# Side-chain variation in a minibinder against a UspA domain-containing protein

The target was a UspA domain-containing protein from Mesangiospermae.

Target sequence: MADSAAATAKQRKIMVAVDESEESMNALSWCLKNVISQDSKDTLILLYAKPPRAVYTALDGTGYLFSSDIVATMEKYSKDVADCIIEKAKKICREQAAAASDVKVETRVENGDPRDVICQMAEKLRVDVLVMGSHGYGLIKRAFLGSVSNHCAQNVKCPVLIVKRPKSTAGSK

Starting minibinder sequence: GRVEILFSFQAKISLRQERRIDRDLIRLLRRYGISERAVRFGLRLVDPKNGIKLFTATLDLPDDVEINDAVVEFLLGAAKNV

This is the structural model for those sequences.
């Protein structure tokens, strides 16, 4: 009696943290080229950490209270931004995934501080590799360059790959 | 142009294991014509109570250099075997 060949294909969960920055999209492109394997059934998880309403106001240190109409407008804008980011990342995957690769693309948008969200989701989803750009998650007003990637490199339990291109290569012309 | 890649993982890792990873990665990169000066290693204690250390390897490469799957798989394999 022959044993059935159970799923022998190696399956990995690879998460890419995406945001508004070109750095995150460059990291995604790099991941598709250098990490995604034709020999395994990888799952590629595109994660955007959507900052909560309070983060938009609290990070600049003012603590402003906004009317319900302004809050609703900010929430709609935040959702539109998340949708745009996710669609941009999905387009990169459609265009750049090798035809022979058997990668399954999943998307996640989670509310919260990117530092916490990325670490928690990497653990929750049992991610095998986290890929990110060197630039931290962008908010309406940036706090610090690289703070999210530095936090994740030091605190995420799975291996982390941080991809950085020097500024001189970002220009076209 | 250039690309910089930081790879990191946490584990109980000895100096002997670190030196082995360092040596083997440098040897692998040399097969692709990449100088050992392009790589920097780090090992930092991050959980003293449990002896957990953060291993890092930073690669500074020309952006026209394609990193073979073998380099990425080497690094991921090192993380699993520590």
């Amino acid at each position: 009696m022959a044993d059935s060949a159970a799923a022998t294909a190696k399956q990995r969960k690879i998460m890419v943290a995406v945001d508004e920055s070109e750095e995150s999209m460059n990291a995604l492109s790099w991941c598709l080229k250098n990490v995604i394997s034709q020999d395994s059934k990888d799952t590629l998880i595109l994660l955007y950490a959507k900052p909560p309403r309070a983060v938009y106001t609290a990070l600049d240190g003012t603590g402003y209270l906004f009317s319900s109409d302004i809050v609703a407008t900010m929430e709609k804008y935040s959702k539109d931004v998340a949708d745009c980011i996710i669609e941009k990342a999905k387009k990169i995957c459609r265009e750049q995934a090798a035809a022979a690769s058997d990668v399954k693309v999943e998307t996640r948008v989670e509310n919260g501080d990117p530092r916490d969200v990325i670490c928690q989701m990497a653990e929750k989803l049992r991610v095998d590799v986290l890929v990110m750009g060197s630039h931290g998650y962008g908010l309406i007003k940036r706090a610090f360059l690289g703070s999210v990637s530095n936090h994740c490199a030091q605190n995420v339990k799975c291996p982390v790959l941080i991809v950085k291109r020097p500024k001189s290569t970002a220009g076209s012309k | 142009g250039r690309v910089e890649i930081l790879f990191s993982f946490q584990a109980k890792i000895s100096l002997r294991q670190e030196r082995r990873i360092d040596r083997d990665l440098i040897r692998l990169l040399r097969r692709y014509g990449i100088s050992e000066r392009a790589v920097r290693f780090g090992l930092r204690l991050v959980d003293p109570k449990n002896g957990i250390k953060l291993f890092t390897a930073t690669l500074d490469l020309p952006d026209d250099v394609e990193i073979n799957d073998a380099v990425v798989e080497f690094l991921l394999g090192a993380a699993k075997n520590v």

All structures and binding outcomes described here were computed, and none was measured.

## The first strand and the contacts around it

The first candidate carried the binder mutation F9Y and ranked far worse than the starting design. F9, on the binder's first strand, had rested against target P159, whereas the tyrosine variant could not be placed on the target with confidence. Tyrosine adds only a hydroxyl, so this nonpolar contact may have lacked either room or a hydrogen-bond partner for it.

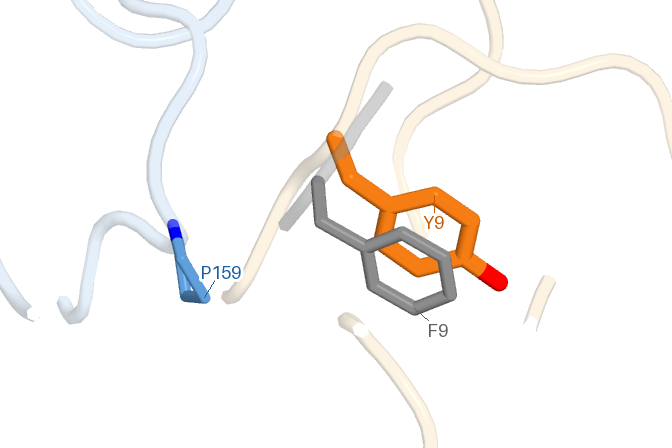
F9Y beside target P159, with the old side chain in gray, the new one in orange and the target in blue. These views use one predicted model apiece and draw its polar contacts as dashes; the text follows the consensus of the predictions, so the two can differ.

A79Q, in the binder's second helix, made binding much less likely by the model. A79 had also lain against target P159, and no reliable complex was predicted with glutamine. A long polar side chain probably fitted poorly where a methyl group had sat.

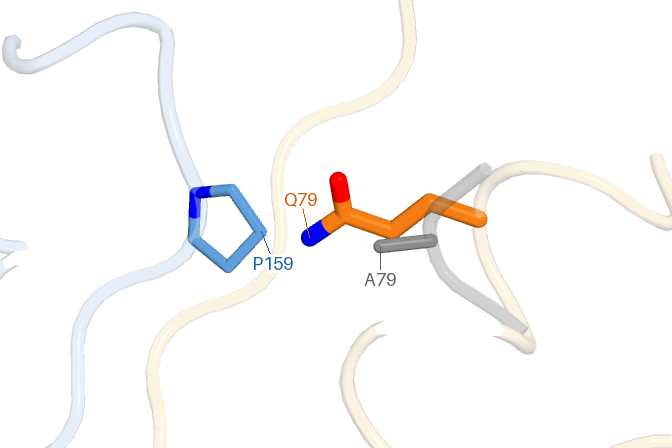
A79Q near target P159, with the variant laid onto the earlier design's pose.

With R2L, the design fell far below the start in rank. R2, in the binder's N-terminal loop, had leaned on target P166, and the mutation left the binding mode uncertain. Leucine can also pack against proline, so that contact did not readily explain the loss.

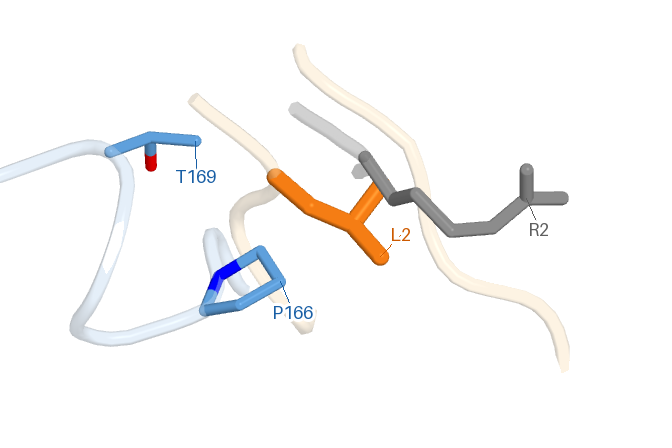
R2L superimposed on the earlier design's pose, with target P166 and T169.

The next candidate combined I5T/S8Q and ranked far worse. On the first strand, I5 had touched target W30, while S8 had hydrogen-bonded to the backbone of target A153 and paired its own backbone with target V160. The variant had no dependable placement. Threonine may have weakened a hydrophobic contact and glutamine may have crowded the strand, but their effects could not be separated.

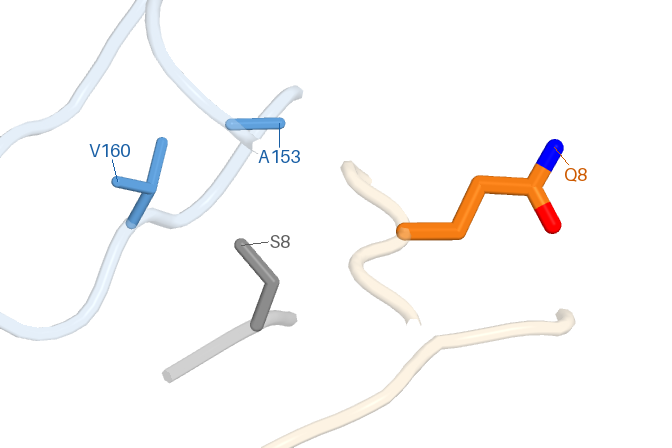
S8Q with target A153 and V160, shown in the earlier design's pose.

S8Y alone was also much less likely to bind than the start, according to the model. No trustworthy arrangement replaced the hydrogen bonds to target A153 and V160. Serine's closeness to the target backbone suggested a space too tight for a ring, a reading consistent with the glutamine variant.

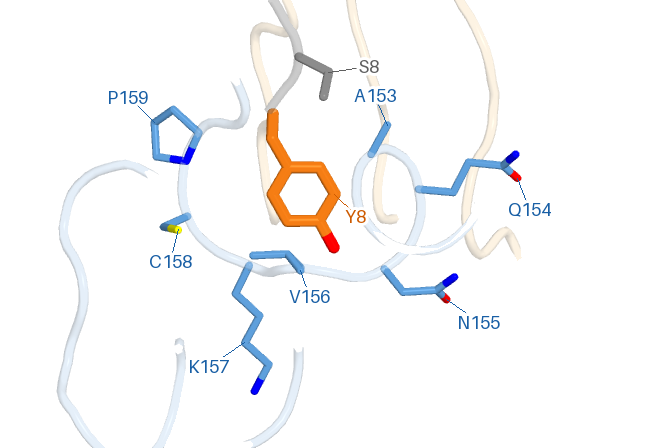
S8Y overlaid on the earlier design's pose, alongside target residues A153 to P159.

V3I/I5A, both on the first strand, ranked far below the starting design. V3 had only grazed target V163, K164 and P166, whereas I5 had sat against target W30, and the new contacts could not be assigned reliably. Shortening I5 plausibly removed useful hydrophobic surface, although the extra bulk at position 3 could also have mattered.

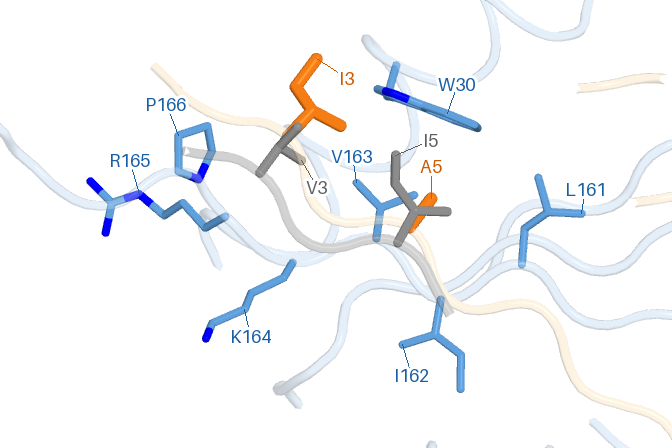
V3I/I5A with target W30 and the stretch from L161 to P166.

The candidate F7V/D63E ranked worse than the start. F7, on the first strand, had spanned target P159 and L161, but valine reached only L161. In a binder loop, E63 kept the salt bridge that D63 had made with target R165. The lost proline contact was therefore the more evident explanation, though neither mutation was tested alone.

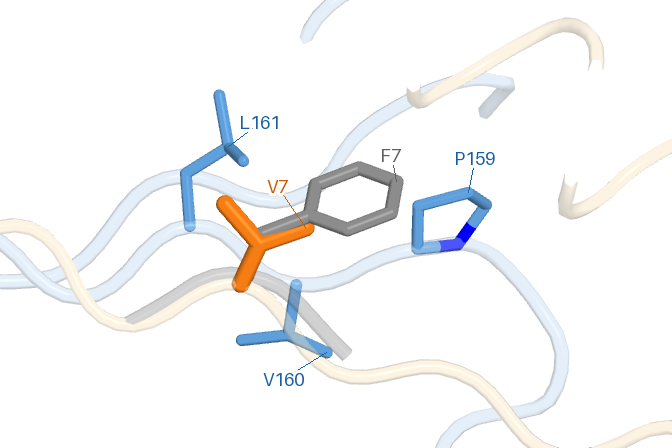
F7V facing target P159, V160 and L161.

By the model, I5F was far less likely to bind. The isoleucine contact with target W30 gave way to an ill-defined complex. Although aromatic rings often pack well together, a rigid phenyl group may have had the wrong shape for the space beside this tryptophan.

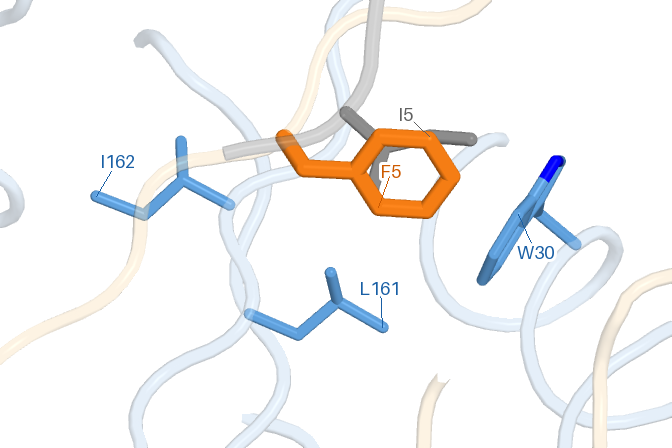
I5F next to target W30, L161 and I162.

F7W likewise ranked far worse. Phenylalanine had covered target P159 and L161, and with tryptophan the binder found no convincing position. The larger indole may have been too bulky to let the binder and target strands lie together.

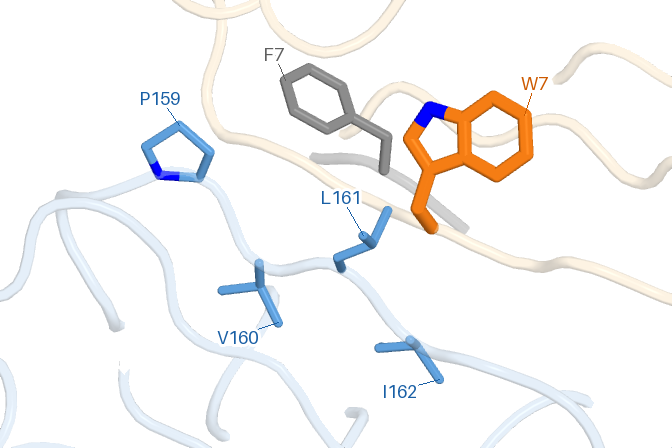
F7W with target residues P159 to I162.

## The neighbouring strands and the second helix

R44P/L54H, on the binder's second and third strands respectively, made predicted binding much less likely. R44 had hydrogen-bonded to target Q154 and L54 had rested against the same residue, but the variant gave no reliable interface. Proline lacks a backbone amide hydrogen and can disrupt a strand, while histidine is more polar than leucine, so either could have contributed.

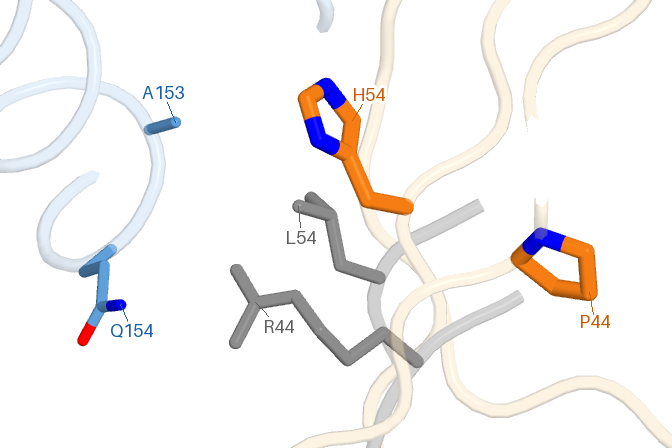
R44P/L54H near target A153 and Q154.

V72L, in the second helix, ranked better than the starting design. Valine had contacted target V35, and leucine reached both N34 and V35 in that target helix. Its additional carbon presumably filled the space between the helices more fully. Although binder L54 lost its contact with target Q154, this candidate became the best design so far, and V72L was carried forward.

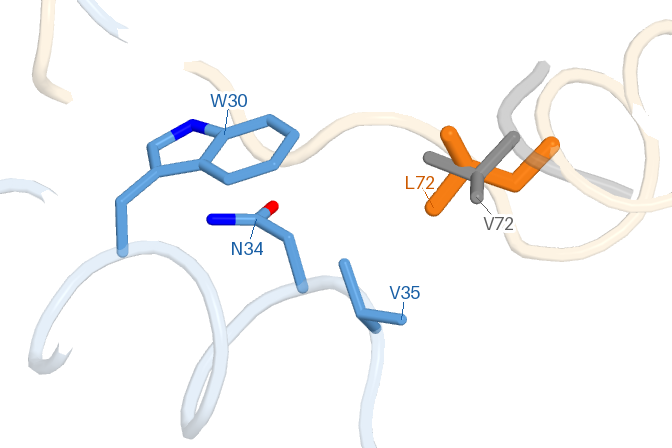
V72L beside target W30, N34 and V35.

## The paired strand and the rim of the interface

Added to V72L, the pair I5L/Q10P ranked far worse than the best design so far. In that design, I5 had touched target W30 and V163, and Q10 had hydrogen-bonded to the backbone of target Q154. The variant could not be positioned with any certainty. Proline may have distorted the first strand, or leucine's different branching may have spoiled the packing.

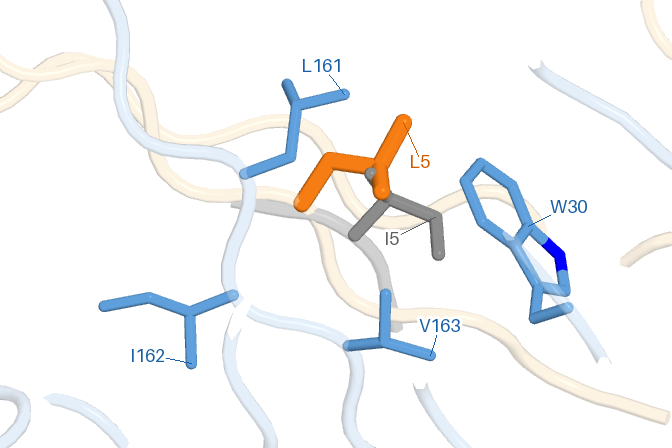
I5L among target W30, L161, I162 and V163.

I5F, now tested in the presence of L72, was much less likely to bind by the model. Isoleucine's contacts with target W30 and V163 were replaced by no well-defined arrangement. The same result in both backgrounds supported the inference that shape mattered at position 5 as well as hydrophobicity.

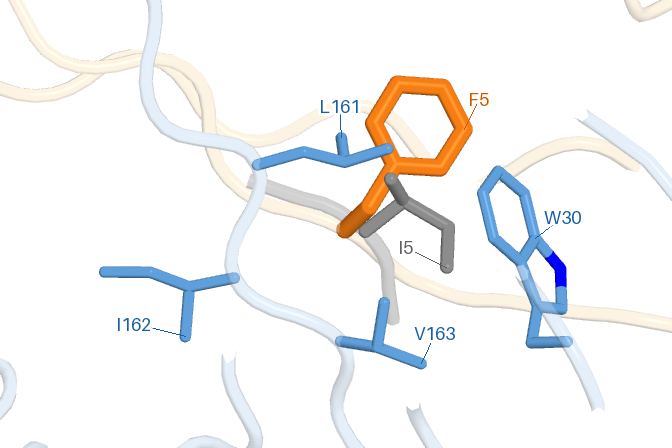
I5F with target W30 and residues L161 to V163.

K80F, in the second helix, ranked far below the best design so far. Binder K80 had been near the like-charged target K10 at the start, but had no persistent target contact in the V72L design. Prediction of the complex became unreliable with phenylalanine, a result the contacts did not explain.

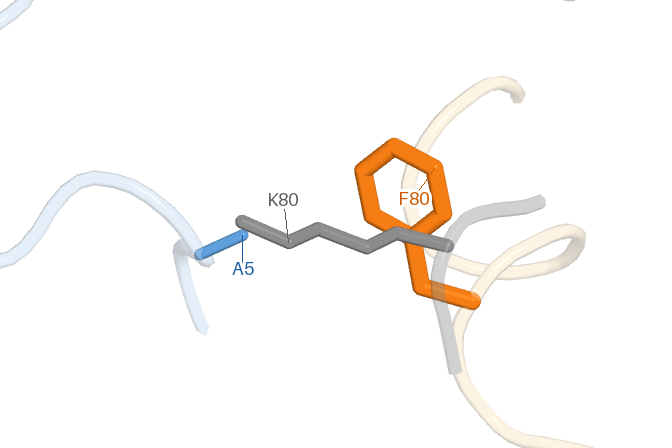
K80F and target A5, with the variant placed in the earlier design's pose.

The loop mutation D63G made the design far less likely to bind, in the model's estimate. Aspartate had formed a salt bridge with target R165, whereas glycine made no lasting contact. Losing the charge pair or loosening the loop may have been costly with the rest of the interface as it then stood.

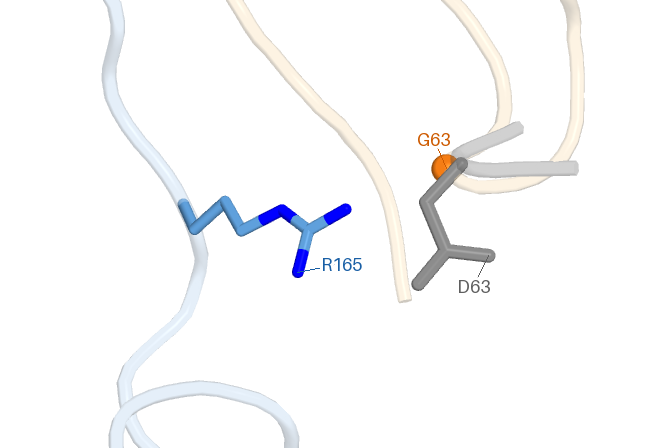
D63G opposite target R165.

F7M/S8W ranked far worse than V72L alone. F7 had lain across target P159 and L161, and the S8 backbone had paired with target V160, but the variant yielded no credible complex. Tryptophan fitted the pattern of poorly tolerated larger residues at position 8, although replacing the ring at position 7 with flexible methionine may have added to the loss.

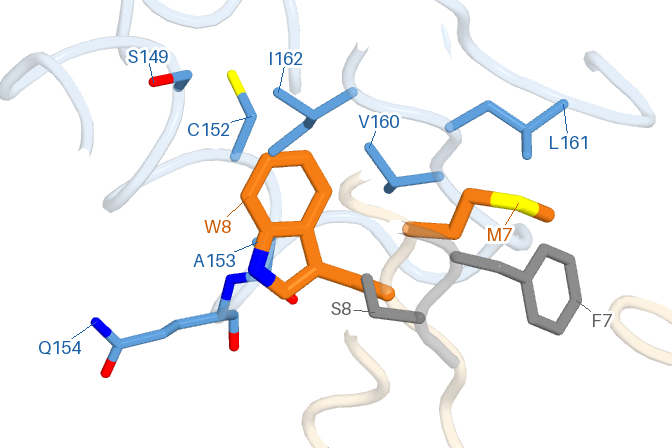
F7M/S8W laid onto the earlier design's pose, with target residues including A153, Q154, V160 and L161.

L6R/D63G was more likely to bind, by the model, than the best design so far. On the first strand, L6 had both touched target I162 and paired with its backbone. R6 kept the backbone pairing, while its side chain lay against F144 and L145 in a target loop, a role suited to arginine's long aliphatic stem and flat guanidinium group. G63 again had no stable partner. Elsewhere, binder V3 and N68 gained contacts with target W30, and target L161 was now met by binder I5 instead of F7.

Because D63G alone had ranked far worse in the same background, the gain pointed to L6R, whose new contacts apparently outweighed the missing salt bridge. L6R was not tested with D63 retained. Both mutations were carried forward with V72L.

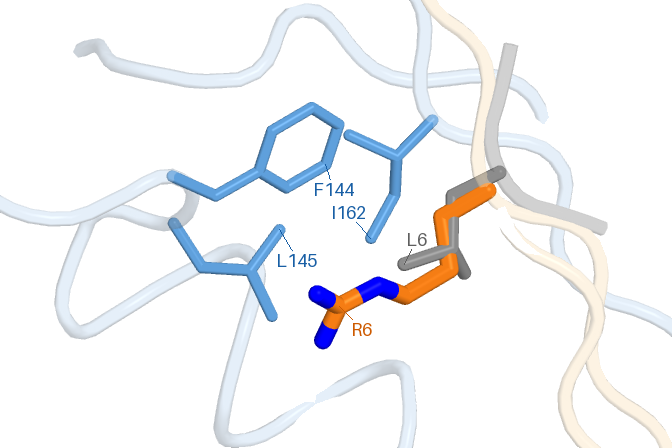
L6R with target F144, L145 and I162.

On this background, F7I/A79L ranked far worse. Binder F7 had pressed against target P159, which A79 only brushed, and the variant's placement was left unresolved. Removing the ring on the strand while enlarging the helix residue may have upset the fit around that proline. This agreed with earlier candidates at both positions, without showing which mutation mattered more.

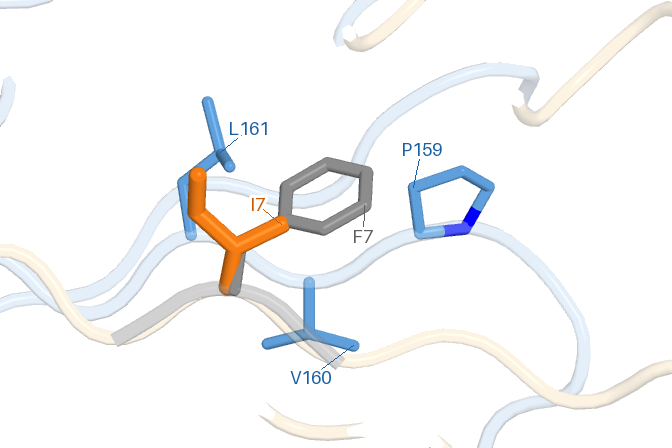
F7I beside target P159, V160 and L161.

## The interface as a whole

The best design overall carried L6R/D63G/V72L. It ranked far better than the starting design, and its interface was predicted with confidence.

Final sequence: GRVEIRFSFQAKISLRQERRIDRDLIRLLRRYGISERAVRFGLRLVDPKNGIKLFTATLDLPGDVEINDAVLEFLLGAAKNV

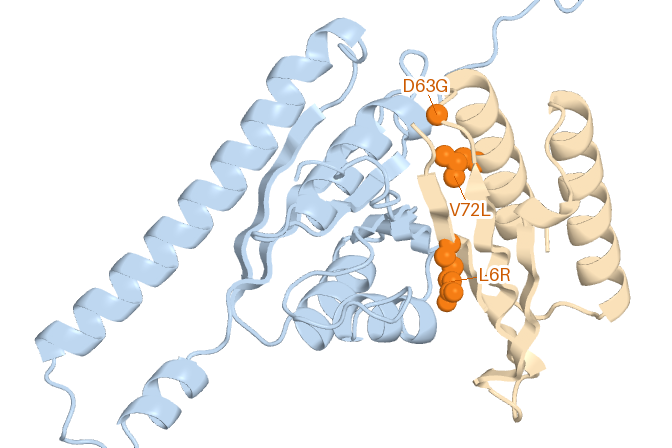
The whole final complex, with the target in pale blue, the binder in pale orange and the side chains that differ from the start as orange spheres.

The predictions favored a binder whose first strand paired with the target's strand, through backbone hydrogen bonds from binder E4, R6 and S8 to target K164, I162 and V160, respectively. Binder Q10 extended this attachment by bonding to the backbone of target Q154. Along the strand, the preferred side chains were valine at position 3 against target W30, isoleucine at position 5 against target W30, L161 and V163, and phenylalanines at positions 7 and 9 against target P159. Position 8 did best with a small serine. At position 6, a long arginine reached target F144 and L145, with binder E4 also touching F144.

The second helix supplied the rest of the modelled interface. Leucine was preferred to valine at position 72, where it finally met target W30, N34 and L161. Binder N68 lay against target W30 and hydrogen-bonded to N34, and the hydrophobic binder L76 covered target V129 and P159.

The predictions disfavored added bulk at closely fitted binder positions, as in I5F, F7W, S8Y, F9Y and A79Q, and the hydrophobic replacements R2L and K80F at the rim. Strand prolines and smaller residues at positions 5 and 7 also fared poorly, though only ever alongside other mutations. Giving up the salt bridge from binder D63 to target R165 was tolerated only together with L6R. Overall, the model favored keeping the paired strand and its snug hydrophobic contacts, and lengthening side chains where they could reach further target surface, as at positions 6 and 72.